Substitutions in a nanobody designed against an RNA polymerase sigma subunit

Target, RNA polymerase subunit sigma from Alphaproteobacteria: MRKPKLISRKGTAASAPTDDALLAAIAQSDITAFEQLHRKYFPKLMHFARRITSNSEIAEEVANDVLMTVWRTAGRFEGRSKPSTWIFGIAYRVAMKQRGRNERHAGNIELDEGLVADGIDTEQTVIRSRDLARAMAQLKPEQRAVVELTYFNGYLYTEIAEILDCPVGTVKTRMMTARRHLRKILNEGEEVTAPNEHKVA

Starting nanobody, numbered sequentially rather than by an antibody scheme: EVQLVESGGGVVQPGGSLRLSCVASRIDVSKRFMAWYRQTPGNQRDWLATIYPSGGTMYADSVKGRFTVSRDNAKNTVYLQMNSLRPEDTALYYCRDLFGGYWGQGTLVTVSS

Predicted starting complex, target first:
């Protein structure tokens, strides 16, 4: 019988569990694994939900519902994709479902100050961030999701196709349309904000 | 049935401190994902902090370094220590059992001169 050779346990001391390992353990009702996944994903899900819905009121509900769904259904993860694309697929579907629950608020697409505040480097960066966030809020949700997943989450189009449950060609078309709309919105905003004939006083 | 009862709110000057308490019944806080939220007059409930079964913690960026969540398992109580309070911290503060779905009634914190 061989003893462990050292006080150093290379595999256990050198690396954190992968998301695949966490999901496998969660499927076996391992609450510690769920805690680790929750710590990793809750901030990401909050950010994603706020950006997709343009509504902080439902972002918390989305993040909680997603993680509860992961807890209940981790055993259904087949490993054909990254855990993150699977989790964000759930997040997209939950965010879309919950978006309509808060439609009774006036200006449901109105920008939340928390989406663009804190951590901004300069005053001009803050102004540009608010302009972009307002432009993003005017996109259709499907287009906004593609932009968000690409530029702010770093997913490949093939991964986004899986998250959104659509063909890669659809992702490419949505991105092309979204970029065209964003270009128009940001240019029209500049033209409108510098009008010669709109002086009041 | 599960009850969460918050206390410790009140009026405090900017820069001051308060400690909120959340006493739970019919659940064991040491085995739950317990969290603090706040709701401002603008009708948003914002997540502030979570304490995990392990005792590990996580904070929203807006309160990191100023707020500390902790618990006393013997008293089945979760705490929120709030330091360096600012007028924008004025809110109704809630305790929550995240995955049980239970909320407390809230305790009001007012930060003003």
């Amino acid at each position: 019988m061989r003893k462990p050779k050292l006080i150093s346990r290379k595999g256990t001391a050198a690396s954190a569990p992968t998301d695949d390992a966490l999901l496998a353990a969660i499927a076996q009702s391992d609450i510690t694994a769920f805690e680790q996944l929750h710590r990793k994903y809750f901030p990401k899900l909050m950010h994603f939900a706020r950006r997709i819905t343009s509504n902080s009121e439902i972002a918390e509900e989305v993040a909680n519902d997603v993680l509860m769904t992961v807890w209940r259904t981790a055993g259904r993860f087949e490993g054909r994709s990254k855990p993150s694309t699977w989790i964000f697929g759930i997040a997209y579907r939950v965010a879309m479902k919950q978006r309509g629950r808060n439609e009774r608020h006036a200006g449901n697409i109105e920008l939340d100050e928390g989406l663009v505040a804190d951590g901004i480097d300069t005053e001009q960066t803050v102004i540009r961030s608010r302009d972009l966030a307002r432009a993003m809020a005017q996109l259709k949700p499907e287009q906004r999701a593609v932009v968000e997943l690409t530029y702010f989450n770093g997913y490949l189009y093939t991964e986004i196709a899986e998250i959104l449950d659509c063909p890669v060609g659809t992702v490419k078309t949505r991105m092309m349309t979204a970029r065209r709309h964003l270009r128009k919105i940001l240019n029209e905003g500049e033209e409108v904000t510098a009008p010669n004939e709109h002086k009041v006083a | 049935e599960v009850q969460l009862v918050e206390s410790g709110g009140g009026v405090v000057q900017p820069g001051g401190s308060l400690r909120l308490s959340c006493v739970a019944s019919r659940i064991d806080v040491s085995k739950r994902f317990m969290a603090w939220y706040r709701q401002t007059p603008g009708n948003q409930r914002d997540w502030l902090a979570t304490i995990y079964p392990s005792g590990g913690t996580m904070y929203a960026d807006s309160v990191k370094g100023r707020f500390t969540v902790s618990r006393d398992n013997a008293k089945n109580t979760v705490y929120l220590q709030m330091n360096s309070l600012r007028p924008e911290d004025t809110a109704l503060y809630y305790c929550r059992d995240l995955f049980g779905g239970y909320w407390g009634q809230g305790t009001l914190v007012t930060v003003s001169s």

No binding was measured; every structure and effect described here is a prediction.

In the first trial, Phe33Tyr, when placed in the starting nanobody, seemed highly unfavorable to predicted binding. Phe33, in CDR1, had rested against target Ile31, Phe34, Glu35 and His38, whereas the tyrosine variant had no reliable bound pose. Tyrosine adds only a hydroxyl, so this partly hydrophobic site may have lacked either room or a hydrogen-bond partner for it. The starting design remained the parent sequence.

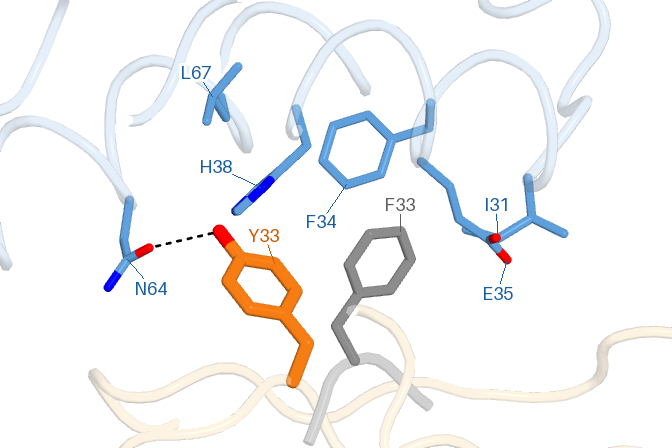
Phe33Tyr is shown with the old side chain in gray, the new one in orange, and target residues including Ile31, Phe34, Glu35 and His38 in blue. Only one of the repeated predictions is pictured each time, with dashes for its possible hydrogen bonds; a bond that most other predictions lack is treated as absent in the text.

In terms of predicted binding, Phe33Gln with Met58Phe was a large step backward from the parent sequence. Met58, in CDR2, had lain against target Phe42, but with both it and Phe33 replaced, the nanobody could not be placed with confidence. Either the loss of a ring at position 33 or the added bulk at 58 could have been responsible, and neither substitution was kept.

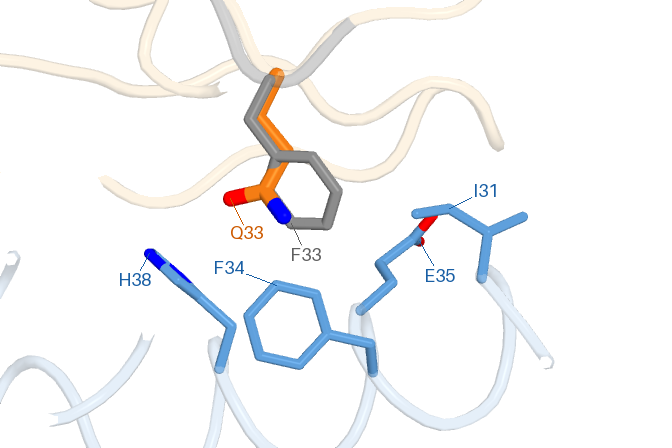
Phe33Gln is overlaid on the parent pose beside target Ile31, Phe34, Glu35 and His38.

Grafting Phe33Asn onto the parent sequence greatly loosened its modelled grip on the target. No dependable pose emerged, and the substitution was dropped. A short, polar amide presumably could not cover the helical surface around target Ile31 and Phe34 as the phenyl ring had.

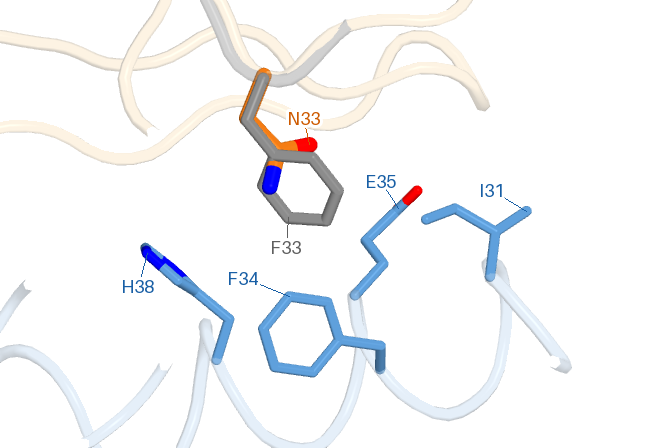
Phe33Asn is superimposed on the parent pose with target Ile31, Phe34, Glu35 and His38.

Ser54Asp in CDR2 was predicted to give a much poorer binder than the parent sequence. Ser54 had hydrogen-bonded to target Glu35 through both its backbone and its hydroxyl, while the variant's position on the target was uncertain. Aspartate cannot donate the hydroxyl's bond, and its negative charge probably repelled the glutamate. Serine was retained.

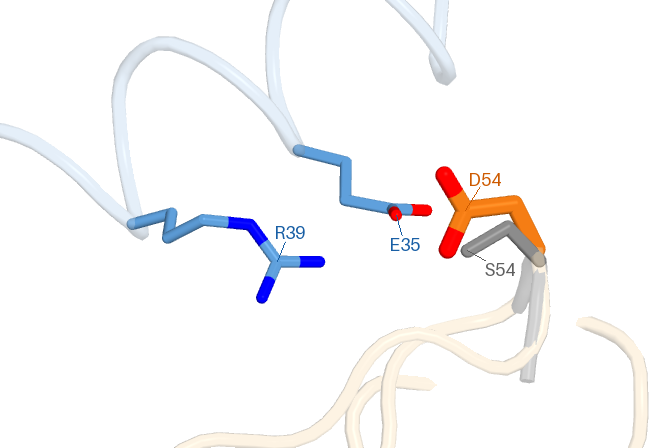
Ser54Asp is overlaid on the parent pose near target Glu35 and Arg39.

With Arg32Lys and Met58Leu, the predicted affinity of the binder for the target rose. Neither arginine nor lysine at CDR1 position 32 made a lasting target contact. At position 58, methionine had touched target Phe42, whereas leucine settled against the neighboring Pro43. The compact, branched side chain may have fitted this nonpolar patch better, although the trial did not separate the two effects. Both substitutions entered the parent sequence.

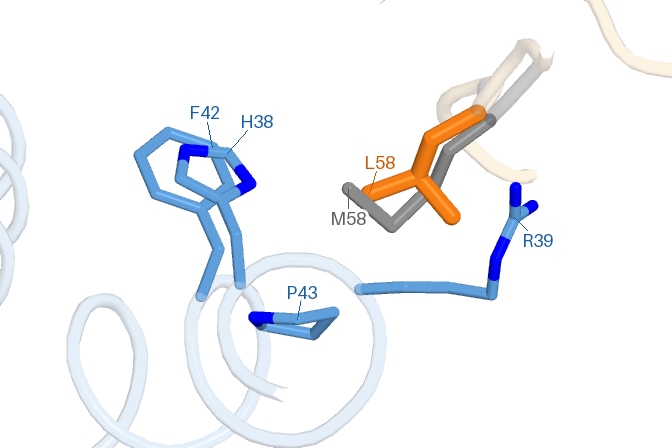
Met58Leu is shown with target His38, Arg39, Phe42 and Pro43.

Gly56Ala and Phe99Pro, placed together in the new parent sequence, appeared strongly unfavorable to computed binding. Gly56 in CDR2 had only grazed target Arg39, while Phe99 in CDR3 had nestled against target Phe34, His38 and Met68. The variant yielded no trustworthy complex and was set aside. Proline removed an aromatic ring, and both substitutions restrict backbone freedom, so either could have contributed.

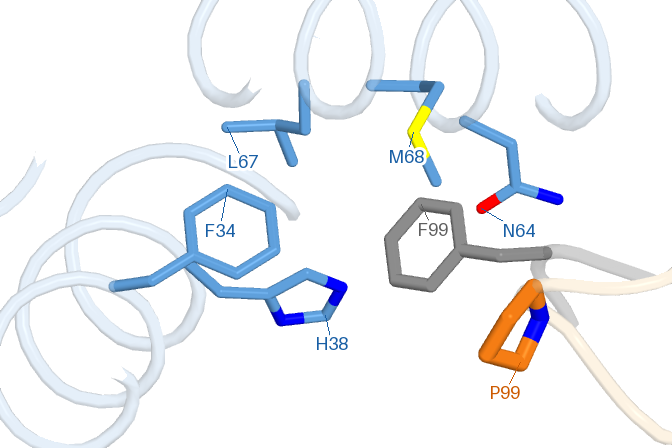
Phe99Pro is superimposed on the parent pose among target Phe34, His38, Asn64, Leu67 and Met68.

For modelled binding, Phe99Gln was a step backward from the parent sequence. Glutamine still reached target Met68 but lost the ring's contacts with target Phe34 and His38, suggesting that this site preferred a broad hydrophobic side chain. A new hydrogen bond from binder framework Gln44 to the backbone of target Glu57 evidently did not compensate, and Phe99 stayed.

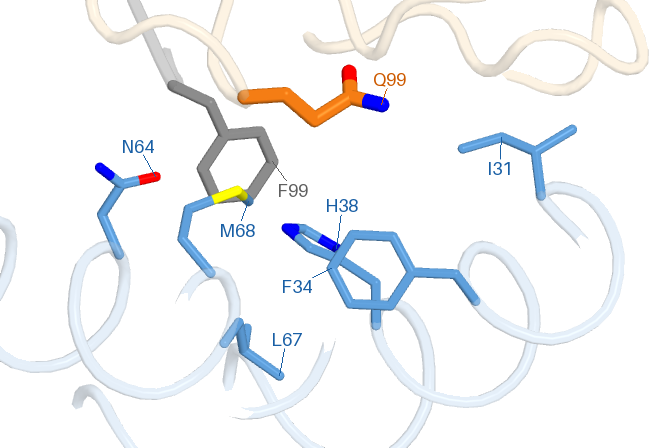
Phe99Gln is shown with target residues including Phe34, His38, Leu67 and Met68.

Introducing Leu58Tyr into the parent sequence sharply weakened its predicted hold on the target. Leucine had sat against target Pro43, but tyrosine left the binding arrangement unresolved. Since methionine and leucine had both been accommodated, the rigid ring or its hydroxyl was probably a poor match for a site suited to aliphatic side chains. Leu58 was kept.

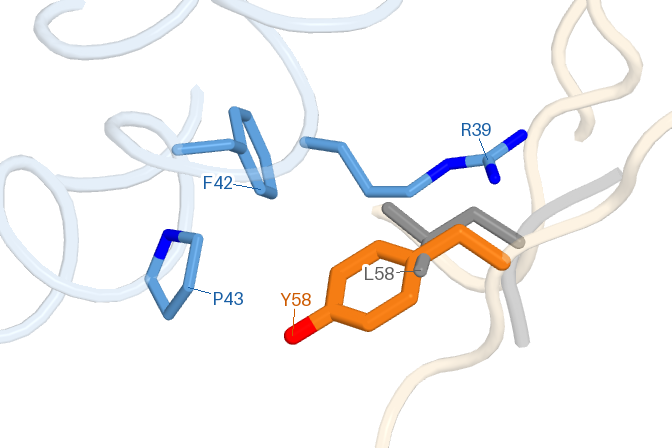
Leu58Tyr is shown beside target Arg39, Phe42 and Pro43.

Phe33Arg with Tyr52Ala was expected to make a far poorer binder than the parent sequence. Tyr52, in CDR2, had lain along target Glu35, His38 and Arg39, hydrogen-bonding to His38 and to the Arg39 backbone. The pair stripped two aromatic rings from the same target helix and put a charge where Phe33 had met target Ile31 and Phe34. No credible pose remained, the damage could not be assigned to either substitution alone, and both were discarded.

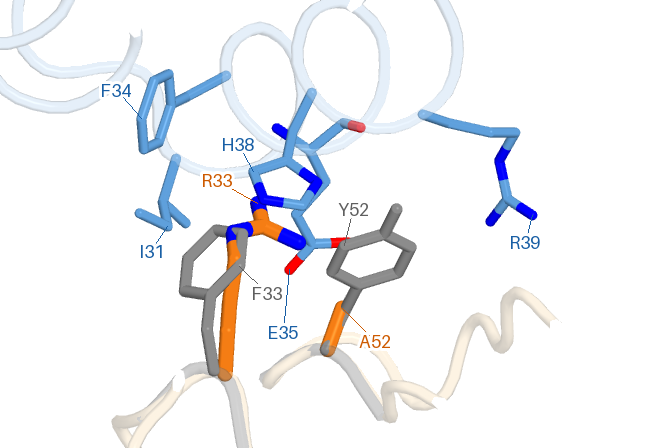
Phe33Arg and Tyr52Ala are overlaid on the parent pose with target Ile31, Phe34, Glu35, His38 and Arg39.

With Leu98Gln in CDR3, computed affinity increased over that of the parent sequence. Leucine had only brushed target His38 and Asn64, whereas glutamine hydrogen-bonded to both, and binder Thr50 also came into contact with target His38. An amide can both donate and accept hydrogen bonds, which likely suited these polar neighbors better than a hydrocarbon did. Gln98 was carried forward.

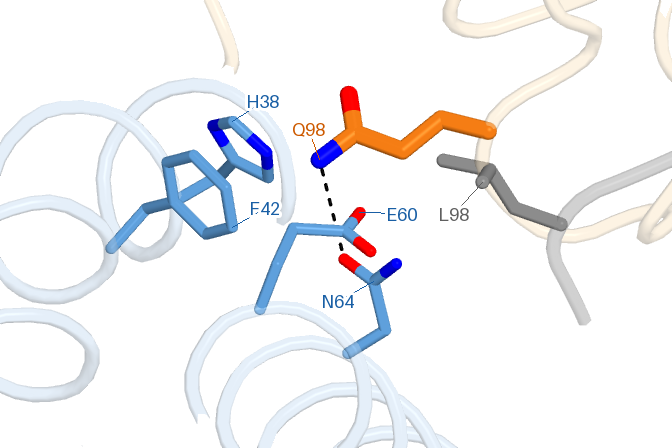
Leu98Gln is shown with target His38, Phe42, Glu60 and Asn64.

Phe33Gln, placed alone in this updated parent sequence, seemed very unfavorable to predicted binding. The ring's contacts with target Ile31, Phe34, Glu35 and His38 gave way to an ill-defined complex, so phenylalanine was retained. Glutamine was therefore damaging even without Met58Phe. Together with the tyrosine and asparagine results, this pointed to a need for a fully nonpolar side chain here.

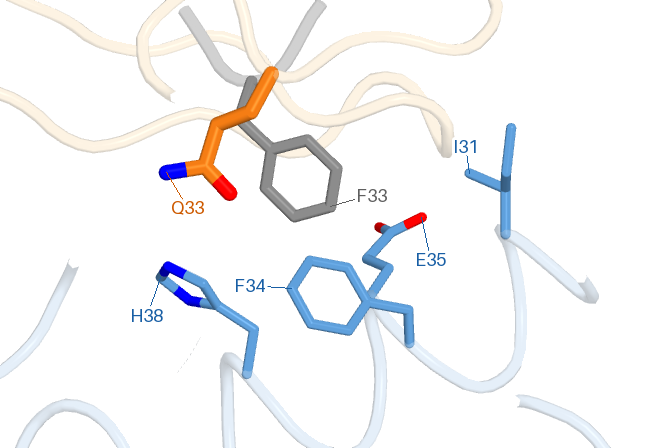
Phe33Gln is shown beside target Ile31, Phe34, Glu35 and His38.

In terms of computed binding, Pro53Lys with Gln98Phe was a setback relative to the parent sequence. In CDR2, Pro53 had touched target Glu35, while lysine leaned on target Ile31. Phe98 spread across target Phe34, His38, Asn64, Leu67 and Met68 but gave up the glutamine's hydrogen bonds. Binder Phe99 traded target His38 for Ile31, and binder Trp47 and Thr50 lost contact with target Met46 and His38, respectively. The new ring may have crowded its neighbors, though the lysine could also have mattered. Neither substitution was adopted.

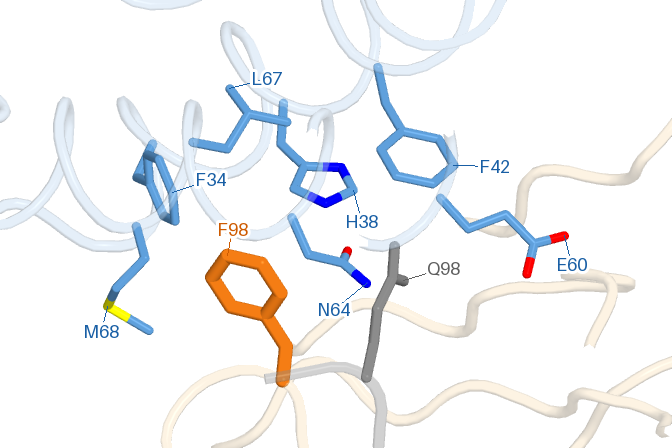
Gln98Phe is shown among target residues including Phe34, His38, Asn64, Leu67 and Met68.

Grafting Asp28Thr and Lys31Arg onto the parent sequence left its predicted grip essentially unchanged. Neither CDR1 position engaged the target consistently before or after substitution, which plausibly explained the lack of effect. The parent sequence stood.

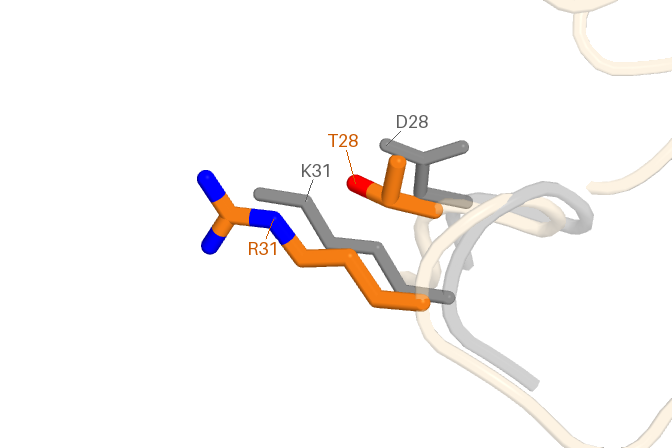
Asp28Thr and Lys31Arg are shown with no target residue close enough to be drawn.

Asp28Thr alone gave a binder predicted to be about on par with the parent sequence. Threonine, like aspartate, formed no persistent target contact, so the negative charge at this position appeared to matter little. The substitution was not carried forward.

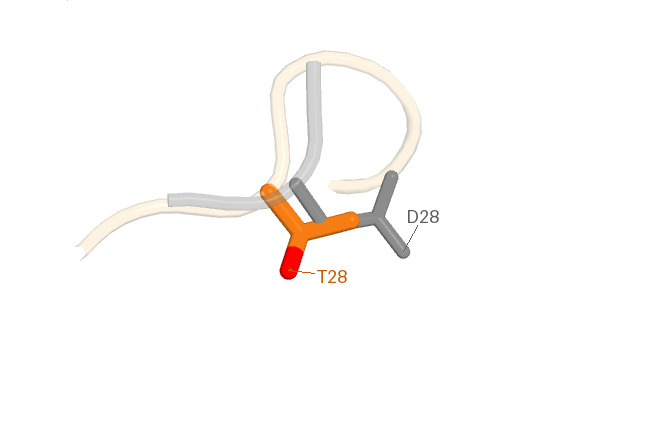
Asp28Thr is shown without any target residue in drawing range.

With Tyr52Gln and Thr57Gln in CDR2, modelled affinity fell far below that of the parent sequence. Gln52 still touched target Glu35 and hydrogen-bonded to target His38, and it added a bond to the Glu35 backbone. However, it lost the ring's packing against target His38 and Arg39 and the bond to the Arg39 backbone. Gln57 kept the backbone hydrogen bond that threonine had made to target Arg39. The nanobody also shifted, and its Leu58 parted from target Pro43. Loss of the aromatic surface was a plausible cause, but an effect of Gln57 could not be excluded. Both substitutions were dropped.

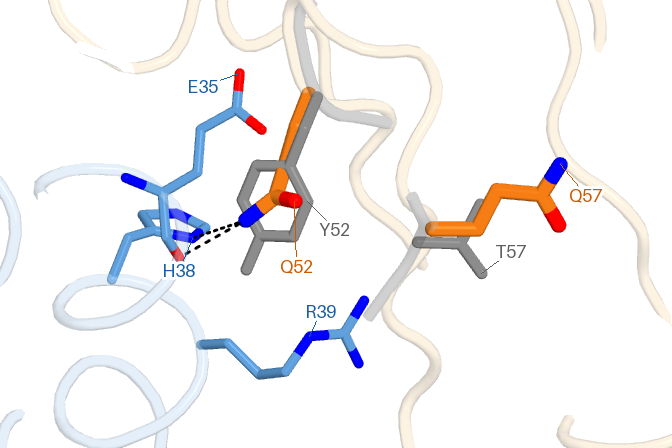
Tyr52Gln and Thr57Gln are shown with target Glu35, His38 and Arg39.

The best design overall carried Arg32Lys, Met58Leu and Leu98Gln. It was predicted to bind far better than the starting nanobody, through a confidently modelled interface.

Its sequence was: EVQLVESGGGVVQPGGSLRLSCVASRIDVSKKFMAWYRQTPGNQRDWLATIYPSGGTLYADSVKGRFTVSRDNAKNTVYLQMNSLRPEDTALYYCRDQFGGYWGQGTLVTVSS

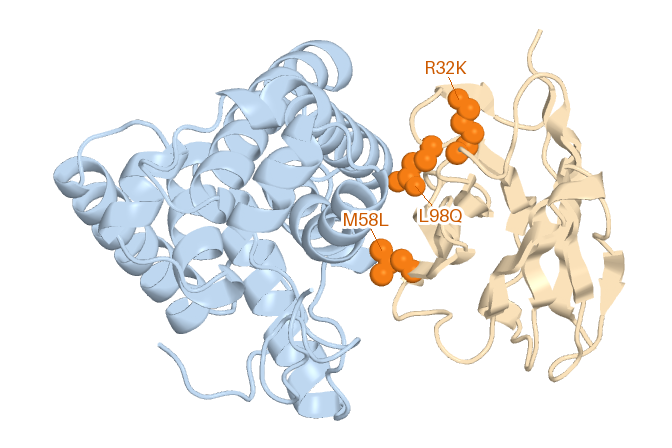
The whole final complex is shown with the target in pale blue, the binder in pale orange, and side chains that differ from the start as orange spheres.

On this largely helical site, the predictions favored three aromatic binder residues around target His38: Phe33 toward target Ile31 and Phe34, Tyr52 along target Glu35 and Arg39, and Phe99 toward target Leu67 and Met68. Single substitutions supported both phenylalanines, whereas Tyr52 was only replaced alongside other changes. The predictions also favored a small, neutral hydrogen-bond donor at binder position 54 for target Glu35, an aliphatic side chain at 58 for target Pro43, and an amide at 98 for target His38 and Asn64.

Unvaried binder residues completed the modelled interface, with Trp47 against target Phe42 and Met46, Tyr37 hydrogen-bonded to target Glu60, Gln44 to target Asn55 and the adjoining backbone, and Arg96 forming salt bridges with target Glu60 and Glu61. Binder positions 28 and 31 appeared tolerant of the substitutions tried. The predictions argued against polar replacements at 33 or 99, even an added hydroxyl at 33, a negative charge at 54, a tyrosine at 58 and, less certainly, trading the hydrogen bonds at 98 for hydrophobic bulk.